# Reading a minibinder interface, round by round

The target is the sulfate transporter/antisigma-factor antagonist STAS from Gammaproteobacteria: MSNARLEQNDEGVICVSGTLGFDHVAALLLASEPFFAGQADLAFNLNSVEKTDSAGLALLVEWMAMAQRSGQGICFQEIPEQMLEIARVSGLDGILPIV

The starting design is a helical minibinder of 84 residues: SKEEKAERNVWDFLVIIIRDLNKALGGGGEVERKIRKAETVEDLMEIFLALLEKFAEQYGEETARTVGRLFMRLVRFTAETAMQ

The predicted pose of the binder on its target:
């Protein structure tokens, strides 16, 4: 049973929670698709992500590509330090749209 | 050089990806021996693809195809960003 989830709060921010791993990211990607079908700019808050790996970073990069294709702005809030460490190793830390 | 940086970043990232995927599959130390023998990025890609086949057996072909697409984009993005 997956414990990774997406929930949009009263301010429209998409809150990501649980474990972002290889066995969860495909389901999260599918669950996220409706947000990219609209026109609103997107903010993903990652404060409640408890564990992640390179699959989590792959998901963020895919969401960036989806937003670019849809013409929506996108930003990420409170990215876990574990994920930022992976981004630094891969040379991607300077290009993530962090607010 | 930018080319050398791109190759280094892709190499380092692929090693992380392979280790993470092997861990998700419950795999052991055999993957570390394969990483140690790898000489090129293409060698690492072969290890990754073999692990994706095992992942497909456990989690299904559609899930594995999605994961594969995500990581192919990520690897390409890593190389392109280093060239910039």
């Amino acid at each position: 049973m997956s414990n990774a989830r997406l929930e949009q709060n009263d301010e429209g921010v998409i809150c990501v929670s649980g474990t972002l791993g290889f066995d969860h990211v495909a389901a999260l990607l599918l669950a996220s698709e409706p947000f990219f079908a609209g026109q609103a700019d997107l903010a993903f808050n990652l404060n409640s992500v408890e564990k992640t790996d390179s699959a989590g970073l792959a998901l963020l990069v895919e969401w960036m590509a989806m937003a670019q294709r849809s013409g929506q702005g996108i930003c990420f809030q409170e990215i876990p330090e574990q994920m930022l460490e992976i981004a630094r190793v891969s040379g991607l830390d300077g290009i993530l749209p962090i607010v | 050089s930018k080319e050398e940086k791109a190759e280094r970043n892709v190499w380092d990232f692929l090693v992380i990806i392979i280790r993470d995927l092997n861990k998700a599959l419950g795999g052991g130390g055999e993957v570390e021996r394969k990483i140690r023998k790898a000489e090129t990025v293409e060698d690492l890609m072969e290890i990754f693809l073999a692990l994706l086949e095992k992942f497909a057996e456990q989690y299904g072909e559609e899930t594995a195809r999605t994961v594969g697409r995500l990581f192919m984009r990520l690897v390409r993005f890593t190389a392109e960003t280093a060239m910039q």

The target site includes a loop carrying F22 and D23, a stretch running from D53 along a helix to A65, and a largely nonpolar patch around I86, V89, S90, L92 and I95. The binder faces it with helices 1, 3 and 4. All structures and binding effects described here are computed, not measured.

Each round makes substitutions in the running best binder, initially the starting design.

## Round 1

In helix 1, D12 grazes target V89 and L21 rests against target F22. What do D12K and L21F do together?

Prediction: The rank is about the same, so neither is kept. K12 packs against target V89, while F21 and nearby A24 meet target F22, without evident benefit.

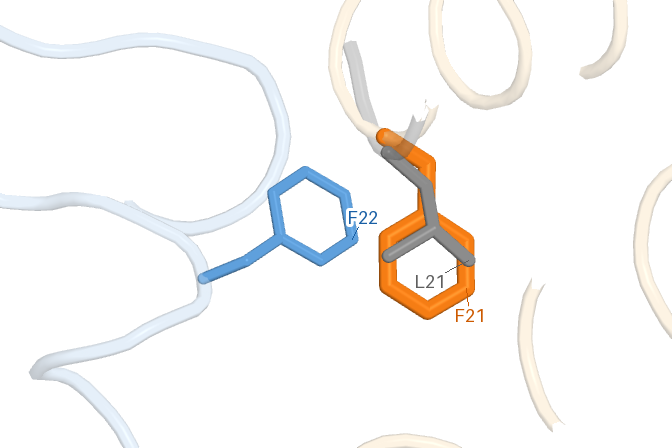
L21F beside target F22, with the old side chain gray, the new one orange and the target blue. These views use one predicted model apiece and draw its polar contacts as dashes; a bond that most other predictions lack is treated as absent in the text.

## Round 2

F55 in helix 3 contacts target F22, and T78 in helix 4 contacts target S90. How does F55L with T78Q fare?

Prediction: It ranks worse and is dropped. L55 hardly reaches target F22. Q78 hydrogen-bonds to the target S90 backbone and meets target L92, which binder T81 releases. Lost aromatic packing may be the cost, but neither substitution is tested alone.

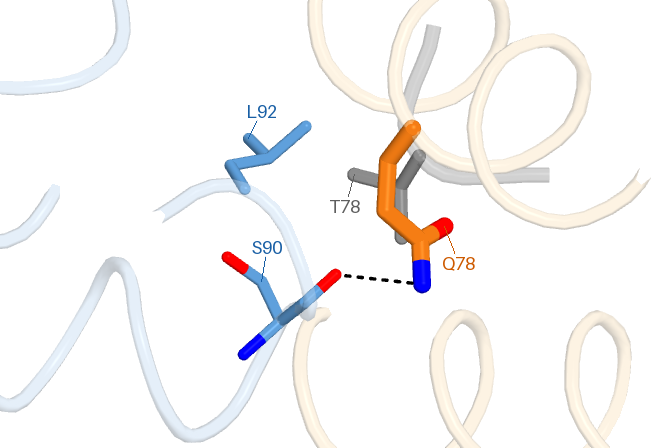
T78Q with target S90 and L92.

## Round 3

In helix 1, I17 brushes target F22 and S54, and A24 brushes the same F22. What follows from I17V and A24V?

Prediction: Predicted binding is stronger, and both enter the running best. V24 packs against target F22, V17 stays marginal, and binder F13 leaves target L57. Fuller cover of the F22 ring is a plausible reason, though the two effects are not separated.

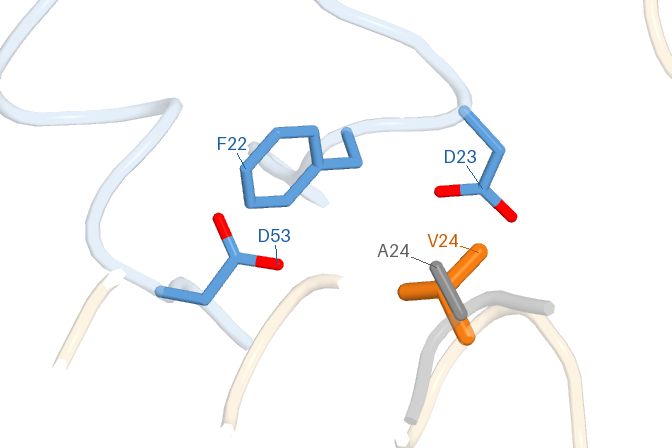
A24V near target F22, D23 and D53.

## Round 4

F71 in helix 4 lies against target F22, S54, A55 and A58. What does F71I do?

Prediction: Predicted affinity increases, and I71 is carried forward. It retains only the target F22 contact, while binder L74 gains target L92 and binder F77 loses target M64. The ring may have crowded the target helix, so that a smaller side chain lets helix 4 settle.

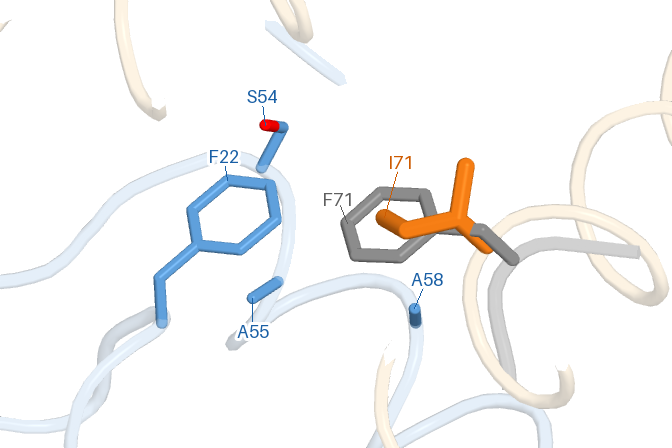
F71I facing target F22, S54, A55 and A58.

## Round 5

D12 now leans on target V89. How does D12H compare?

Prediction: Predicted binding is essentially unchanged, and D12 stays. H12 scarcely touches the valine, suggesting that this contact contributes little.

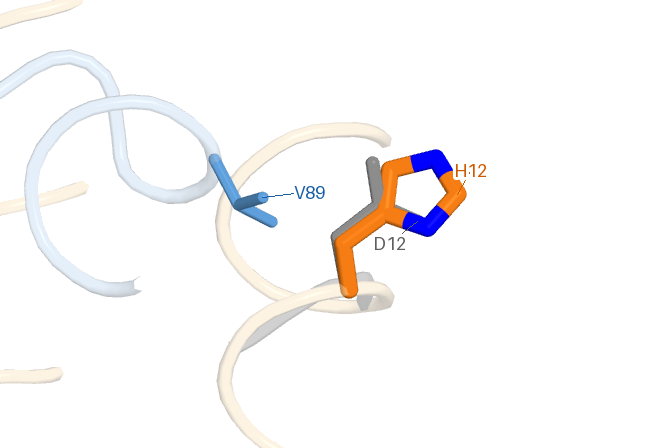
D12H beside target V89.

## Round 6

Y59 in helix 3 touches target D23, and T78 touches target S90. Where does Y59R with T78Y rank?

Prediction: It ranks about level with the running best, which stands. R59 forms a salt bridge with target D23, and Y78 hydrogen-bonds to target S90 and meets target L92. Binder F13, I71 and L74 lose some packing, perhaps offsetting these gains.

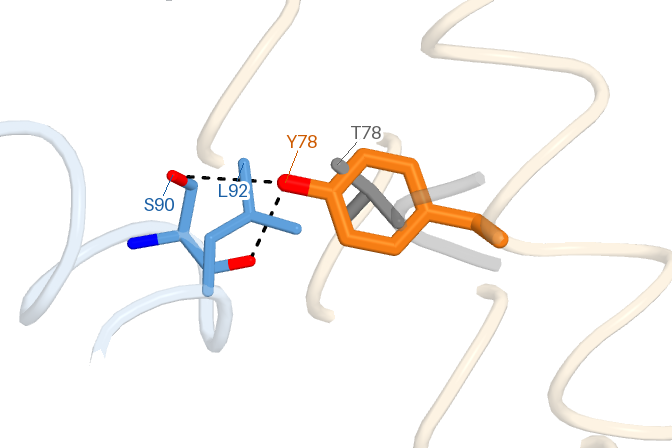
T78Y with target S90 and L92.

## Round 7

F77 in helix 4 covers target V61, L92 and I95. What happens with F77A?

Prediction: Predicted affinity hardly moves, and F77 stays. A77 only skims target L92, which binder T81 releases, while binder R73 picks up target V61. The ring seems dispensable despite its broad contact.

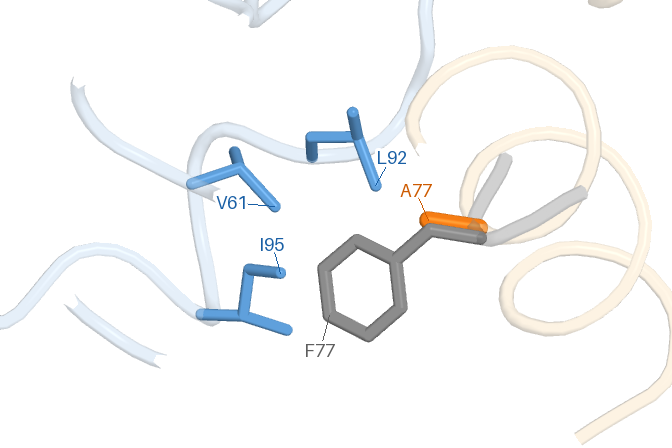
F77A opposite target V61, L92 and I95.

## Round 8

D20 in helix 1 touches target F22 and the similarly charged D53, and hydrogen-bonds to the backbone and side chain of target S54. F55 contacts target F22 and D23. What do D20S and F55R do?

Prediction: Predicted binding is far weaker, and both are dropped. S20 loses the hydrogen bonds, and R55 trades its packing for a salt bridge with target D23. Either loss could be responsible.

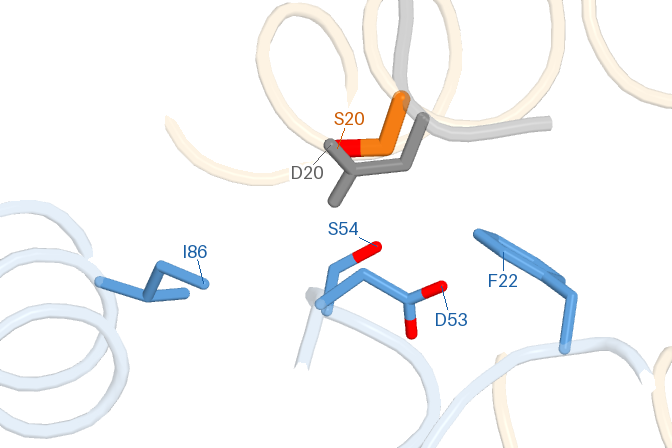
D20S near target F22, D53 and S54.

## Round 9

L21 sits against target F22. Does L21H alter the ranking?

Prediction: Not appreciably, so L21 remains. H21 meets the same ring, suggesting that several side chains can supply this contact.

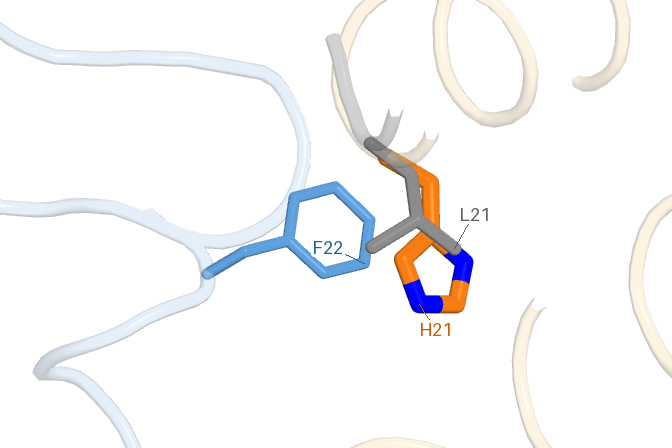
L21H beside target F22.

## Round 10

D20 hydrogen-bonds to target S54 while lying close to the negative charge of target D53. What is the effect of D20R?

Prediction: It is predicted to impair binding greatly and is dropped. R20 makes a salt bridge with target D53 but no hydrogen bonds to target S54. Those bonds, well suited to a short carboxylate, probably matter more than pairing opposite charges.

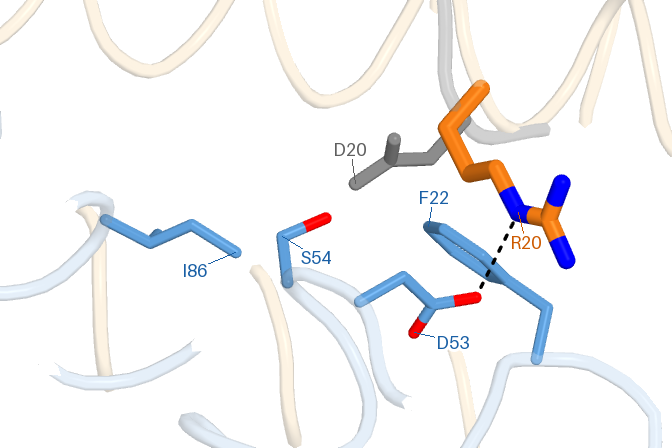
D20R near target F22, D53 and S54.

## Round 11

D12 contacts target V89. What does the uncharged substitution D12N bring?

Prediction: The design ranks much as before, and D12 is retained. N12 hydrogen-bonds to the target V89 backbone, but binder I16 loses its packing there, possibly an even trade.

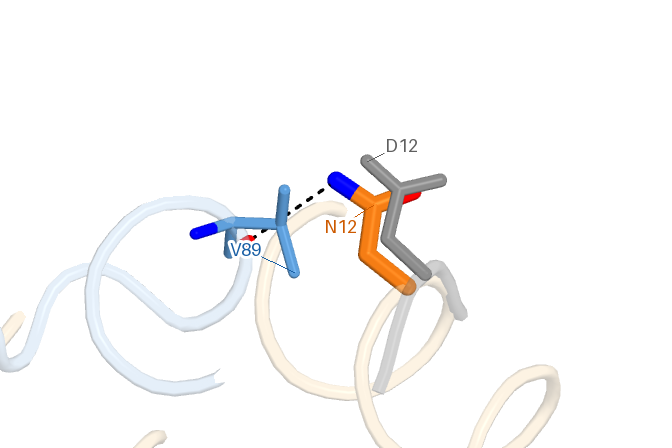
D12N beside target V89.

## Round 12

F13 in helix 1 presses against target S54, I86 and S90. How does F13L fare?

Prediction: It is predicted to improve binding and joins the running best. L13 only brushes target I86, V89 and S90. Binder R73, F77 and T81 gain target V61, M64 and I95 respectively, while L74 loses target V61 and L92. Less bulk may allow the binder to reseat.

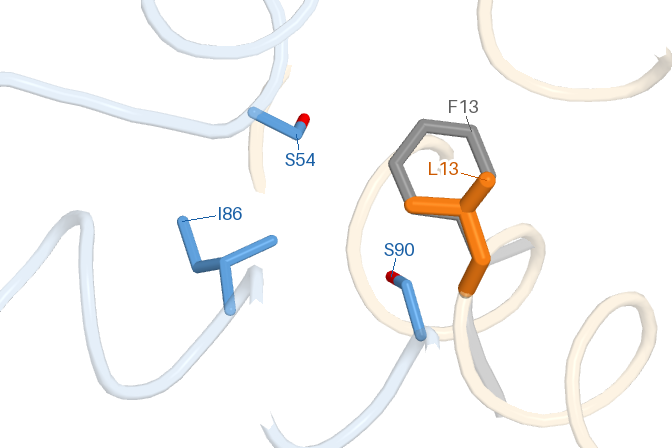
F13L with target S54, I86 and S90.

## Round 13

I71 rests on target F22. What follows from I71T?

Prediction: Predicted affinity is similar, and I71 stays. T71 lightly touches target F22 and A58, and binder L70 gains target L29. Avoiding bulk here may count for more than close packing.

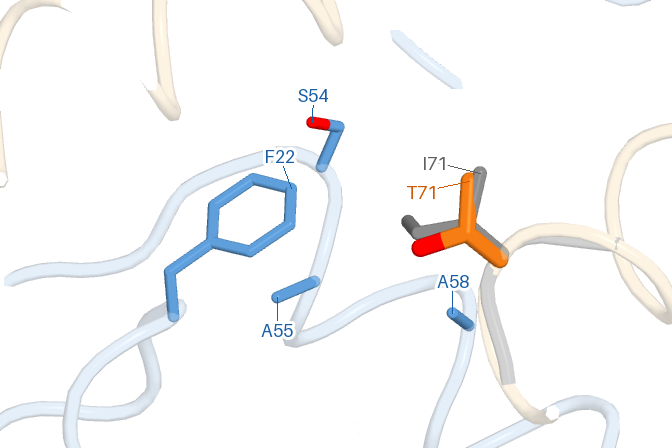
I71T facing target F22, S54, A55 and A58.

## Round 14

N9 in helix 1 meets target S90, while F77 spans target V61, M64, L92 and I95. What do N9D and F77D do?

Prediction: The rank barely shifts, and neither is kept. Both aspartates make only glancing contact, and binder T81 loses target L92 and I95. The contacts do not explain why these losses cost so little.

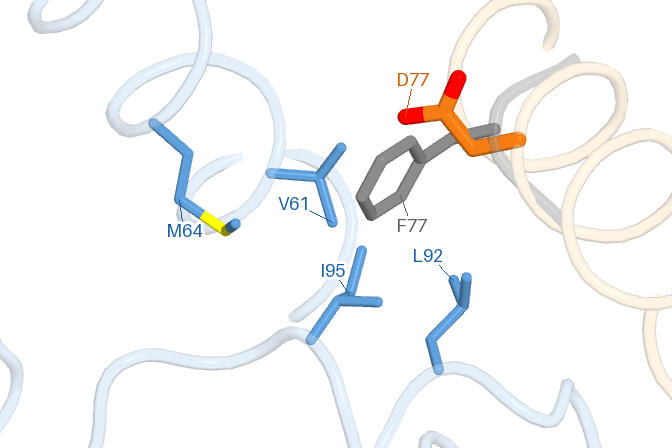
F77D opposite target V61, M64, L92 and I95.

## Round 15

R69 in helix 4 has no lasting contact with the target. How does R69N compare?

Prediction: Predicted binding holds about steady, and R69 remains. Binder L74 regains target V61, but N69 also finds no partner, which probably explains the tie.

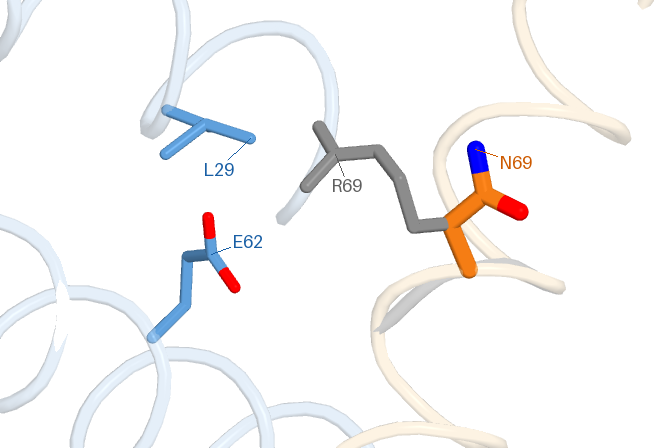
R69N with target L29 and E62.

## Round 16

V17 grazes target F22 and S54, and F77 covers target V61, M64, L92 and I95. Where does V17I with F77V rank?

Prediction: It ranks about the same and is not adopted. I17 stays marginal, V77 holds only target V61, and binder T81 loses target I95. This hints, without proof, that A24V mattered more than I17V in round 3.

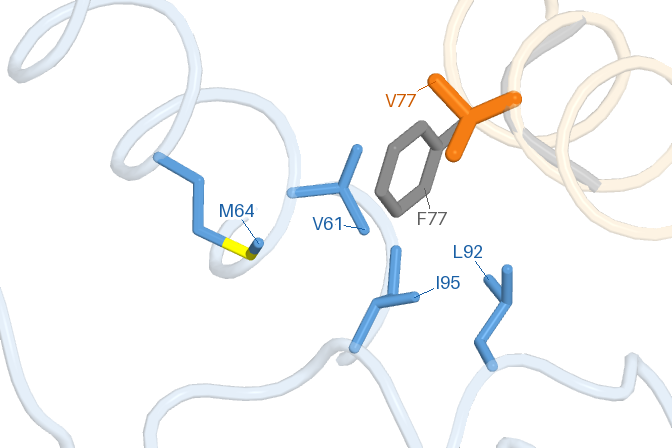
F77V opposite target V61, M64, L92 and I95.

## Round 17

R69 lacks a steady target partner. R73 in helix 4 touches target V61 and A65 and forms a salt bridge with target E62. What comes of R69Y and R73F?

Prediction: Predicted affinity changes little, so the running best stands. F73 keeps the packing without the salt bridge, and Y69 hydrogen-bonds to target E62, perhaps compensating.

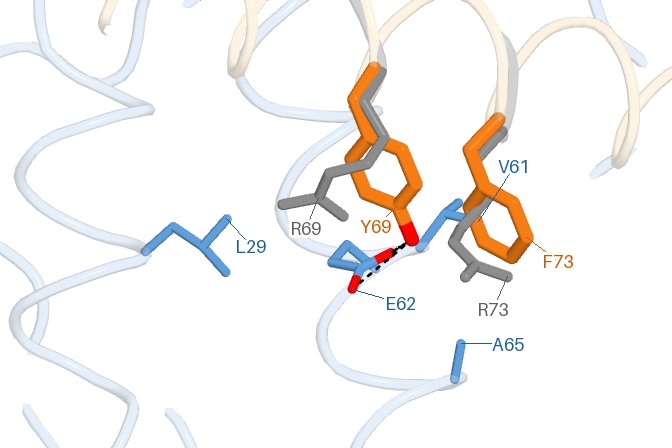
R69Y and R73F near target L29, V61, E62 and A65.

## The final design and what the predictions favor

The best design overall comes from round 12 and carries F13L, I17V, A24V and F71I. It ranks far better than the start, and its interface is predicted with confidence.

Final sequence: SKEEKAERNVWDLLVIVIRDLNKVLGGGGEVERKIRKAETVEDLMEIFLALLEKFAEQYGEETARTVGRLIMRLVRFTAETAMQ

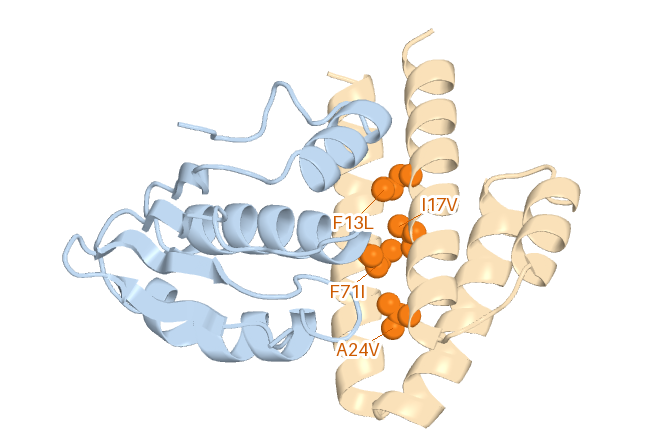
The final complex, with the target pale blue, the binder pale orange and side chains that differ from the start as orange spheres.

Most clearly, the predictions favor aspartate at binder position 20, hydrogen-bonded to target S54 despite the nearby target D53. They also favor nonpolar cover for target F22, supplied by binder L21, V24, F55, V67 and I71, although positions 21 and 71 accept some polarity. Both variants that replace F55 rank worse, each alongside a second substitution.

At binder positions 13 and 71, leucine and isoleucine respectively are preferred to phenylalanine. Positions 12, 69 and 77 tolerate every replacement tried, and no variant with an added salt bridge or hydrogen bond ranks better. The predictions therefore argue against replacing D20, uncovering target F22, or placing bulky rings at binder positions 13 and 71.